Side-chain changes in a minibinder designed against a bacterial cytochrome c

The target was cytochrome c from a Saprospiraceae bacterium, represented by the sequence: MNKILSFIIVLSLLNSCNYVNYQQGQDLYKTNCATCHMPDGSGVNELYPSLNNLDQNSFNLSEMPCIIRNGLGNELSLIQMSGLEHLSEVEINNIVNYVLNDMNNLSLEFTIQQTEETLKDCSE

The starting minibinder had the sequence: SEEEERERAALRKRIRQFMPRYPAGLQTPEQLERLTQIVRMFRAGTEAAETAALFQELLESVEATQAQ

Folding the sequences together gives this model.
Amino acid sequence: MNKILSFIIVLSLLNSCNYVNYQQGQDLYKTNCATCHMPDGSGVNELYPSLNNLDQNSFNLSEMPCIIRNGLGNELSLIQMSGLEHLSEVEINNIVNYVLNDMNNLSLEFTIQQTEETLKDCSE
Amino acid sequence: SEEEERERAALRKRIRQFMPRYPAGLQTPEQLERLTQIVRMFRAGTEAAETAALFQELLESVEATQAQ
Repeated sequence: MNKILSFIIVLSLLNSCNYVNYQQGQDLYKTNCATCHMPDGSGVNELYPSLNNLDQNSFNLSEMPCIIRNGLGNELSLIQMSGLEHLSEVEINNIVNYVLNDMNNLSLEFTIQQTEETLKDCSE
Repeated sequence: SEEEERERAALRKRIRQFMPRYPAGLQTPEQLERLTQIVRMFRAGTEAAETAALFQELLESVEATQAQ
């Protein structure tokens, strides 16, 4: 009885380690994104779109890794978002999860594998 | 017309060269609102000469503020 109860308690503690750490994504966002999108993701008028008003039906959520890596815009765009080609796949994954899940509370966690797959299929 | 397209392309380049100085290049809320208006006018297809005149006024305002 006591040994079985102790074993169940230990197993429950393993499941209780549901710590989700967005701090690395938040730090990367502050360094790489907040200058234009603001620390709270509010954006700036029509110049830089807000990132803090996303929902599950928001357009291009799955394309966020490519937007971060490659940027948005071409030679005809009035305002261009520069790509962050120096960021690793892990760093991009951290930013994505911070924006979707901490800033927007969407519970749409991307695995590193999902981010890697998305980055392989970026259009130029 | 060809002249309008050339003026529009030239204005696009000027705005694109300006944007990397933002927000450090904008000293007042009025300058920010002016830039927002210029972007809106450009996207709406407002005559390039009219839009360029407002952009030039913004640049002069920014320069005057930085000189103080």

All structures and effects on binding described here were computed, and none was measured in the laboratory.

The first mutant carried Y22V, in a binder loop where the tyrosine lay against target residues V44 and Y48. The mutation was predicted to be tolerated, and the starting design remained the current lead. Valine reached the same residues, suggesting that a smaller hydrophobic side chain sufficed here. Elsewhere, binder M19 and P23 gained contacts, while binder R16 and R43 lost hydrogen bonds.

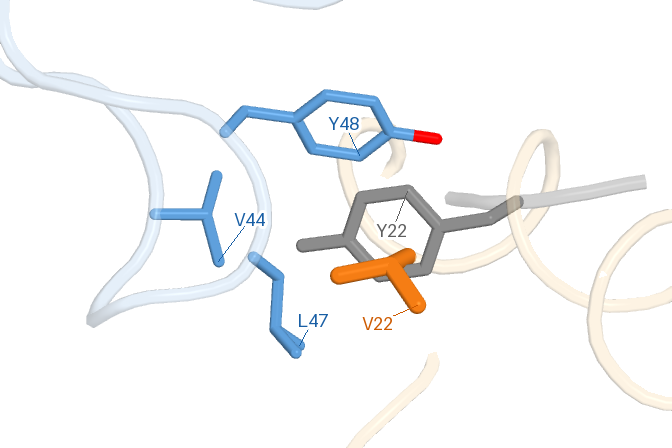
Y22V beside target V44, L47 and Y48, with the old side chain in gray, the new one in orange and the target's residues in blue. Only one of the repeated predictions is pictured each time, with dashes for its possible hydrogen bonds; only those that persist from model to model count as bonds in the text.

P29E replaced a proline in the binder's second helix that had no lasting contact with the target. This mutant ranked about level with the current lead and was not kept. The glutamate found no partner either, which probably explains why the added charge mattered little.

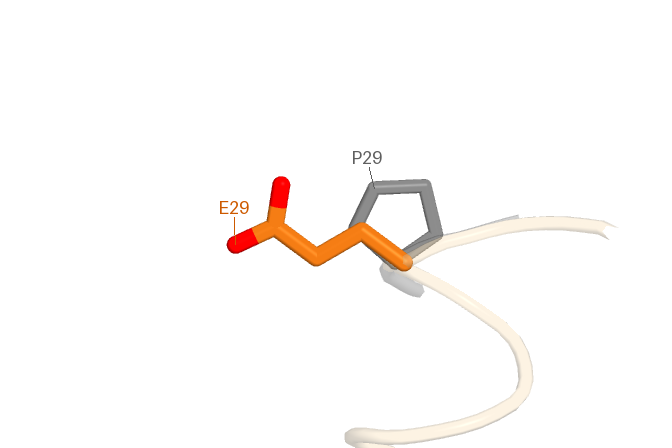
P29E, with no target residue near enough to be drawn.

R43N/S61D altered an arginine in the second helix, which hydrogen-bonded to the backbone of target E46, and a serine in the third, which did not engage the target. The pair was predicted to be advantageous, and this mutant became the current lead. Binder N43 only grazed target L78, and D61 made no stable contact. New packing joined binder M19, A24 and R40 to target L47, Y48 and E46, respectively, although binder R12, R16 and Y22 lost contacts. The interface may have settled into a better fit, but neither mutation could be credited alone.

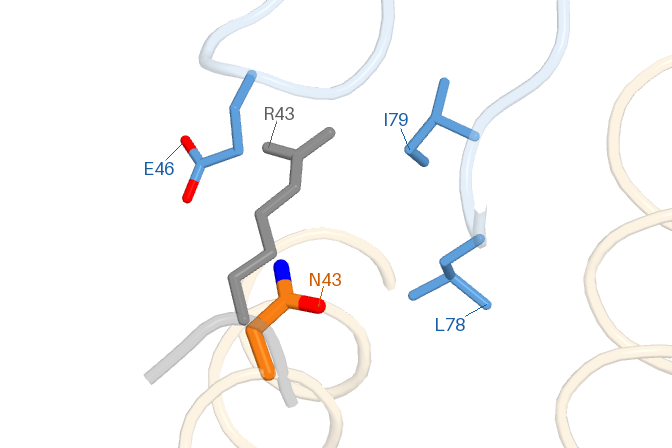
R43N with target E46, L78 and I79.

In L32E, a leucine of the second helix that rested on target V44 became glutamate. The mutant ranked far lower than the current lead. The binder was modelled in a different pose, with E32 forming a salt bridge to target K30. A carboxylate is a poor partner for a valine side chain, so the original arrangement probably became unfavorable, and the new ion pair did not compensate.

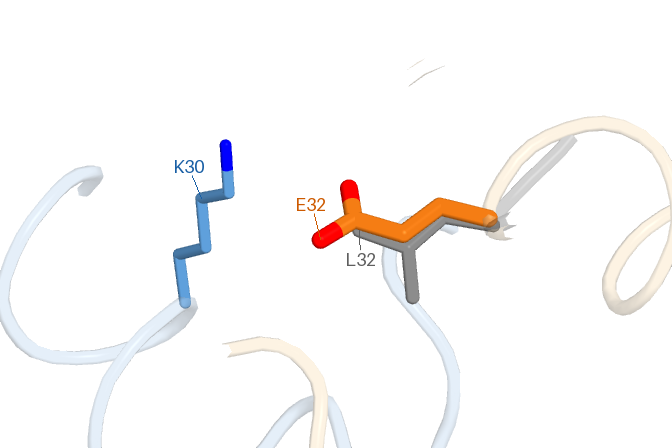
L32E and target K30, with the old binder superimposed on the new pose.

R16G removed a side chain from the first helix that hydrogen-bonded to the backbone of target N74, E75 and S77 and lay along E75 and Q80. The change was predicted to be damaging. Glycine made only glancing contact with target L78 and Q80, and binder V39 lost its packing with target I79, although binder M19 gained a backbone hydrogen bond to target Y48. The arginine had probably anchored this target loop by donating hydrogen bonds to its carbonyls, and glycine may also have loosened the helix.

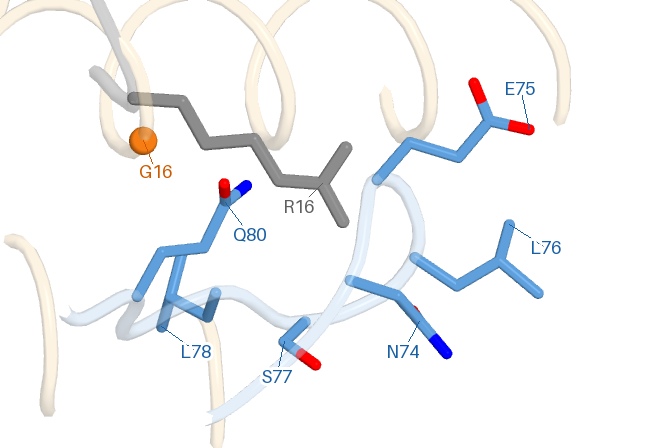
R16G beside target N74, E75, L76, S77, L78 and Q80.

P29E/T36A combined the earlier proline replacement with the loss of a threonine, also in the second helix, that both touched and hydrogen-bonded to target N45. This mutant ranked far below the current lead. The alanine lay against target E46 instead, and the salt bridge between binder R40 and target E46 disappeared. Because P29E had been tolerated in the starting design, T36A was the likelier cause, plausibly because alanine has no hydroxyl to offer the target's asparagine.

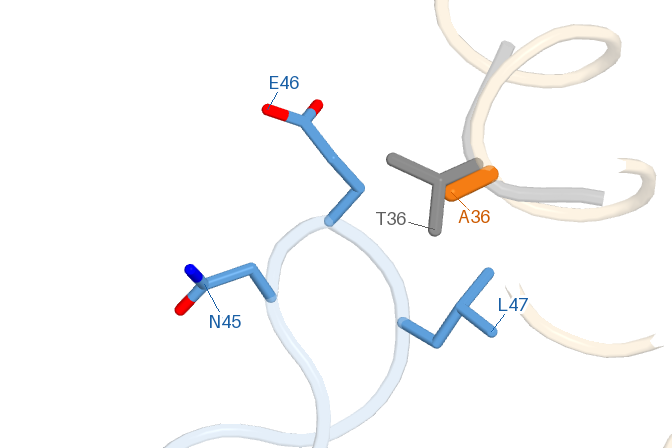
T36A with target N45, E46 and L47.

P20K exchanged a proline in the first helix, without any persistent target contact, for lysine. It ranked higher and was carried forward alongside R43N/S61D as the current lead. The lysine merely brushed target Q80 and S82, too little to explain the gain. One possibility is that the helix, which also carries binder R16 and M19, benefited from losing a residue that cannot donate a backbone hydrogen bond.

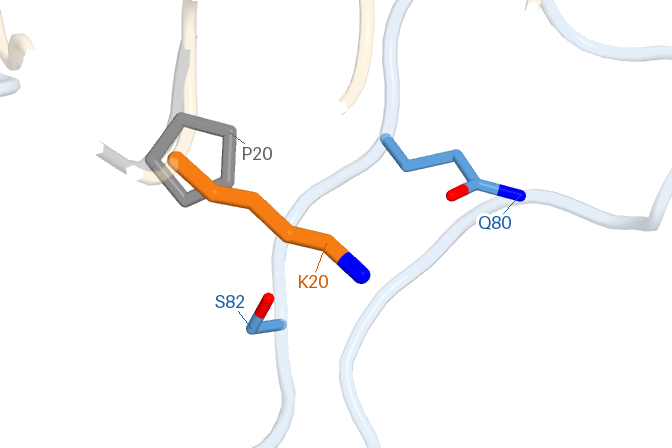
P20K near target Q80 and S82.

I15V/E33F changed an isoleucine of the first helix that contacted target L78 and a glutamate of the second that hydrogen-bonded to target N45. Together the mutations were predicted to be severely damaging. Valine still reached target L78, whereas phenylalanine made no lasting contact. The missing hydrogen bond and a thinner hydrophobic cover for the target's leucine could both have contributed, and their effects could not be separated.

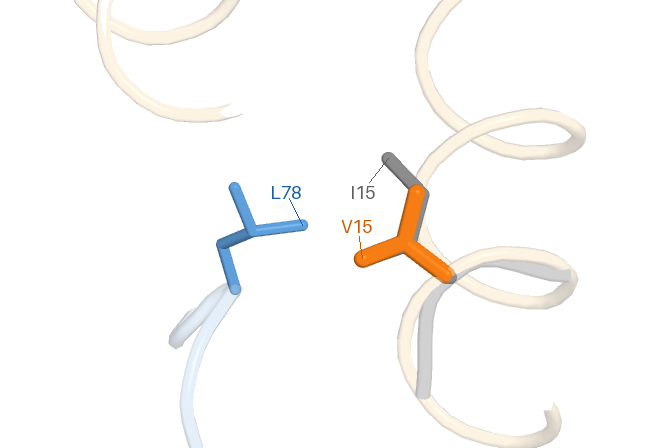
I15V against target L78.

R12Q shortened a residue in the first helix that hydrogen-bonded to the backbone of target L76 and lay across L76 and L78. The mutant ranked lower than the current lead. Glutamine preserved the hydrogen bond and the contact with target L78 but no longer packed against L76. Arginine's long aliphatic stem, or its positive charge, therefore seemed to supply something that the hydrogen bond alone did not.

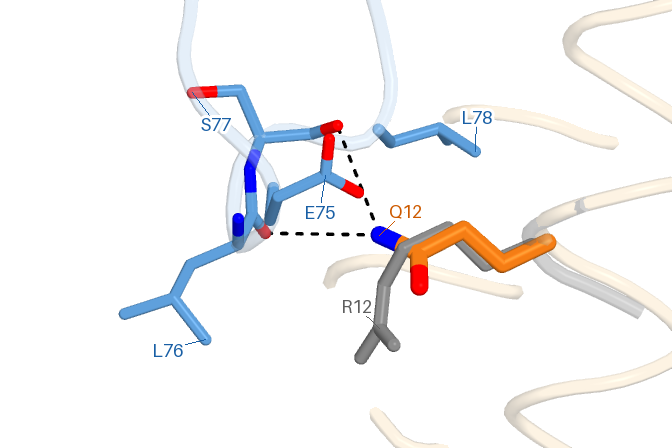
R12Q beside target E75, L76, S77 and L78.

M19F placed an aromatic ring in the first helix, where methionine nestled among target L47, Y48 and I79. The substitution was predicted to be damaging. Phenylalanine touched the same residues, but binder R16 lost its packing against target Q80. A flexible methionine probably followed the shape of this hydrophobic patch better than a rigid ring, which may have disturbed its neighbor on the helix.

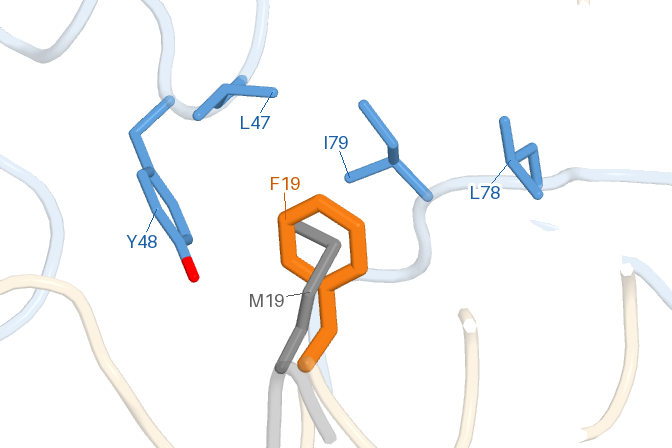
M19F among target L47, Y48, L78 and I79.

R12K/R16L replaced two arginines of the first helix. Binder R12 had contacted target L76 and L78 and bonded to the L76 backbone, while binder R16 had bonded to the backbone of target E75 and S77 and lain against E75, L78 and Q80. The mutant ranked far lower. It could not be placed reliably on the target, so no new contacts could be assigned. Leucine's side chain cannot donate hydrogen bonds and lysine lacks arginine's broad, planar head, so the pair may have released the target loop.

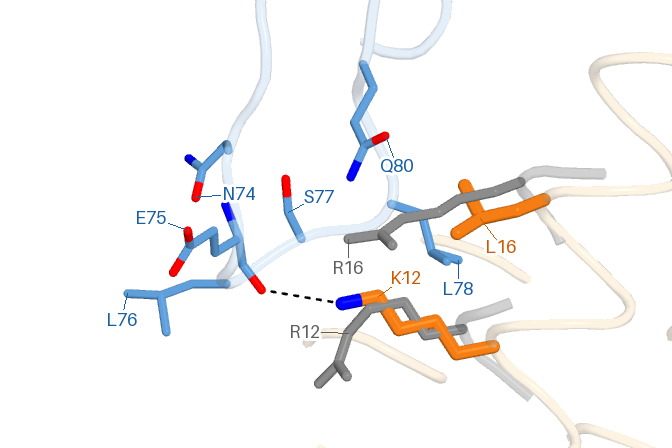
R12K/R16L with target N74, E75, L76, S77, L78 and Q80.

E33K reversed the charge of the second-helix glutamate that hydrogen-bonded to target N45. This mutant ranked below the current lead. Like phenylalanine before it, lysine formed no stable contact with the target. Neither side chain can accept a hydrogen bond from an asparagine amide, which suggested that the position called for an acceptor.

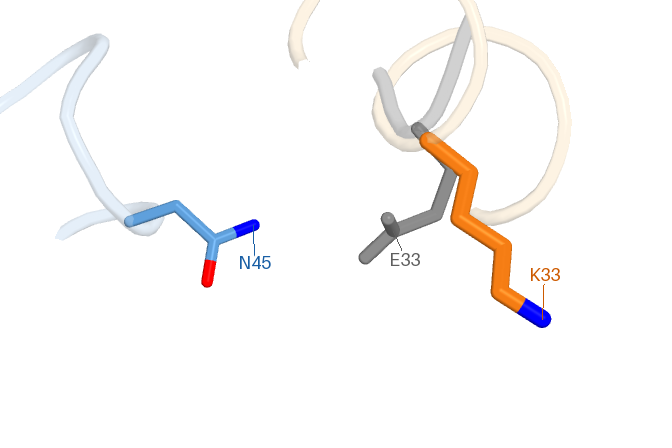
E33K near target N45.

F42Y added a hydroxyl to a ring in the second helix that leaned on target L78. It was predicted to be tolerated, leaving the current lead unchanged. Tyrosine retained the contact, and binder R12 gained a hydrogen bond to the backbone of target E75. The ring apparently did the useful work, with little gained or lost through the hydroxyl.

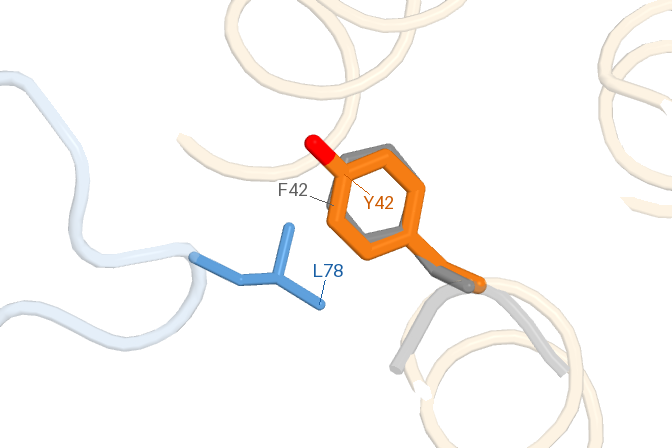
F42Y against target L78.

Y22D/F42L altered the loop tyrosine, by then only in marginal contact with target Y48, together with the phenylalanine that met target L78. The combination was predicted to be highly damaging. No dependable model of the complex emerged, so contacts could not explain the result. A charge beside a hydrophobic patch and the loss of an aromatic surface were both plausible causes, since the tolerated Y22V and F42Y had each avoided the corresponding change.

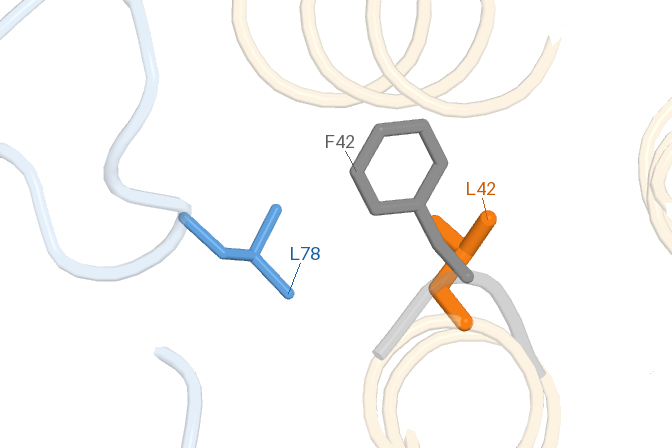
F42L beside target L78.

In M19W/R40N, tryptophan replaced the methionine lying among target L47, Y48 and I79, and asparagine replaced the second-helix arginine that packed and formed a salt bridge with target E46. The mutant ranked far lower than the current lead, and its position on the target was uncertain. Tryptophan may have crowded a site where phenylalanine had already fared poorly, while a short, neutral asparagine could not maintain the ion pair. The share of each remained unresolved.

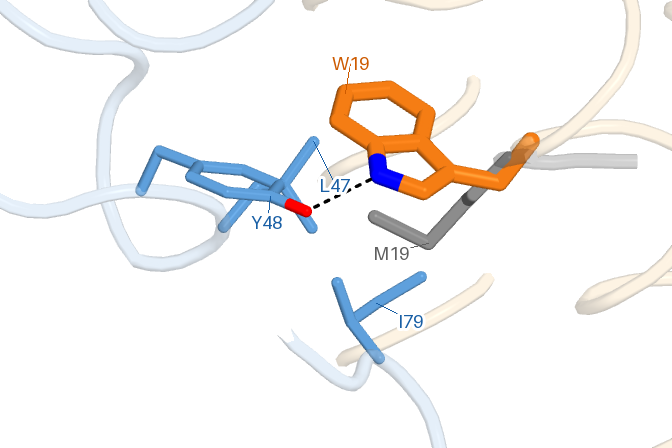
M19W with target L47, Y48 and I79.

Q27L made a polar loop residue hydrophobic at a position with no sustained target contact. The mutation was predicted to be strongly damaging. Leucine did not engage the target either, yet binder A24 lost its packing with target C36, and binder E33 lost its hydrogen bond to target N45. The effect was presumably indirect, with glutamine helping to hold the binder's loop and the adjoining helix in place.

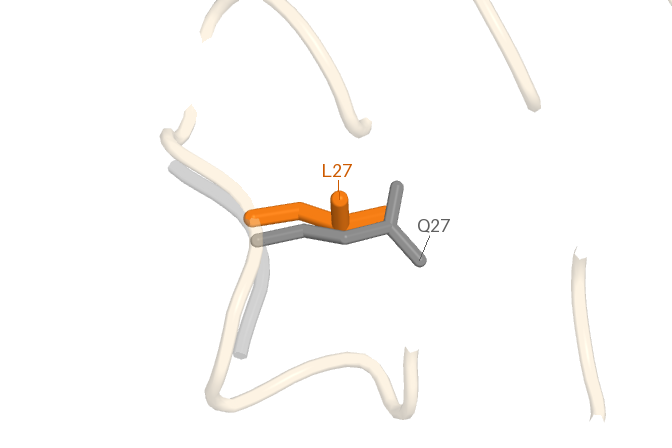
Q27L, with no target residue close enough to appear.

G25A added a methyl group in the same loop, where the glycine backbone hydrogen-bonded to the backbone of target T35. The mutant ranked higher and became the current lead. Alanine kept that bond and also packed against target T35. The small added surface probably helped, and alanine may also have restricted the loop's flexibility.

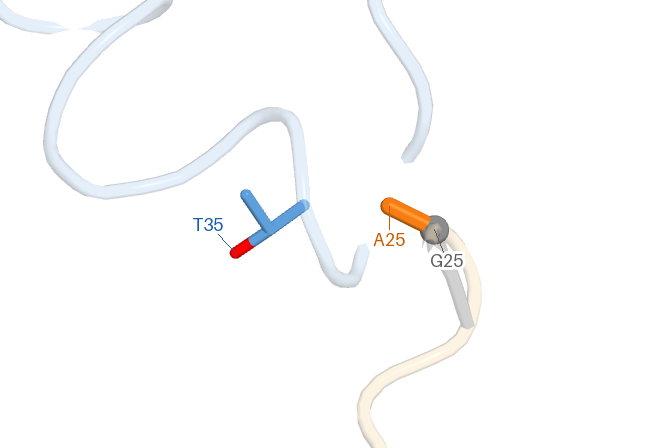
G25A against target T35.

R12Y introduced an aromatic side chain in the first helix, where the arginine of the current lead rested on target L76 and L78. It was predicted to be damaging and was not retained. Tyrosine packed against target E75, S77 and L78 and hydrogen-bonded to Q80 and the E75 backbone. However, it left target L76, and binder R16 exchanged its contacts with target N74 and E75 for contacts with L78. As with glutamine, losing the positive charge or the packing on target L76 may have been costly, here compounded by the shift in the neighboring arginine.

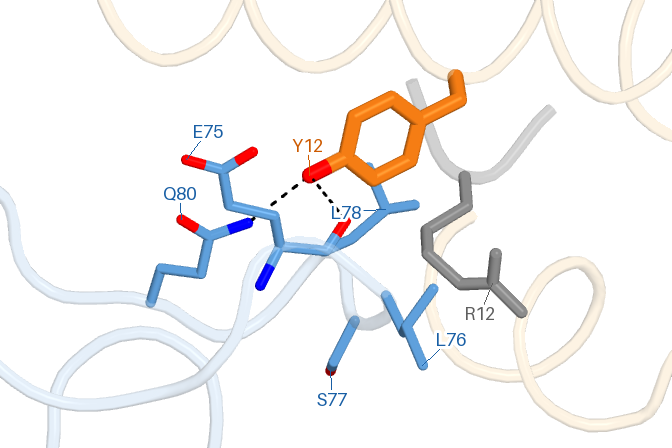
R12Y beside target E75, L76, S77, L78 and Q80.

The best design overall carried P20K/G25A/R43N/S61D, ranked far higher than the starting design and had a confidently predicted interface. Its sequence was: SEEEERERAALRKRIRQFMKRYPAALQTPEQLERLTQIVRMFNAGTEAAETAALFQELLEDVEATQAQ

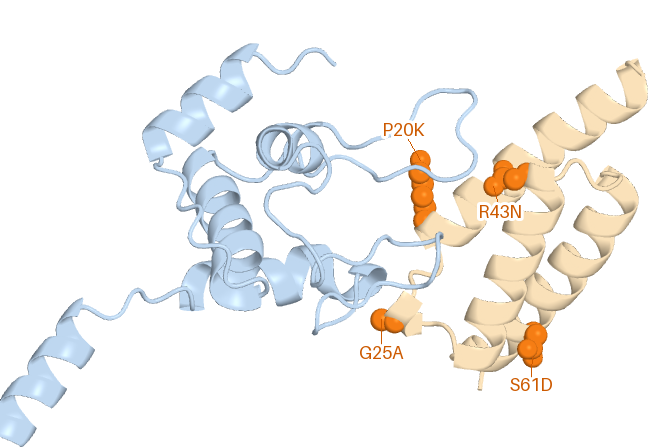
The whole final complex, with the target in pale blue, the binder in pale orange and the side chains that differ from the start as orange spheres.

Taken together, the predictions favored a binder that covered the target's hydrophobic loop residues with closely fitting nonpolar side chains. Binder I15, V39 and F42 gathered around target L78, binder L35 and V39 met target L47, and binder L32 covered target V44. Position 19 favored a flexible methionine against target L47, Y48 and I79, whereas position 42 accepted either phenylalanine or tyrosine, and position 22 either tyrosine or valine.

Around this core, the predictions favored arginine at binder position 16 to bond with the backbone of target N74, E75 and S77, and arginine at position 12 to lie across target L76 and L78. Binder E33 and T36 supplied hydrogen bonds to target N45, and binder R40 paired with target E46. In the binder's loop, the backbones of A24 and A25 bonded to that of target T35, with alanine preferred to glycine at position 25. Lysine was preferred to proline at binder position 20, and R43N/S61D was favored as a pair. The changes to avoid in the binder, on these predictions, were a negative charge at position 32, an aromatic ring at 19, replacement of R12 or R16, loss of the partners of target N45, and leucine in place of Q27, which mattered despite having no stable contact with the target.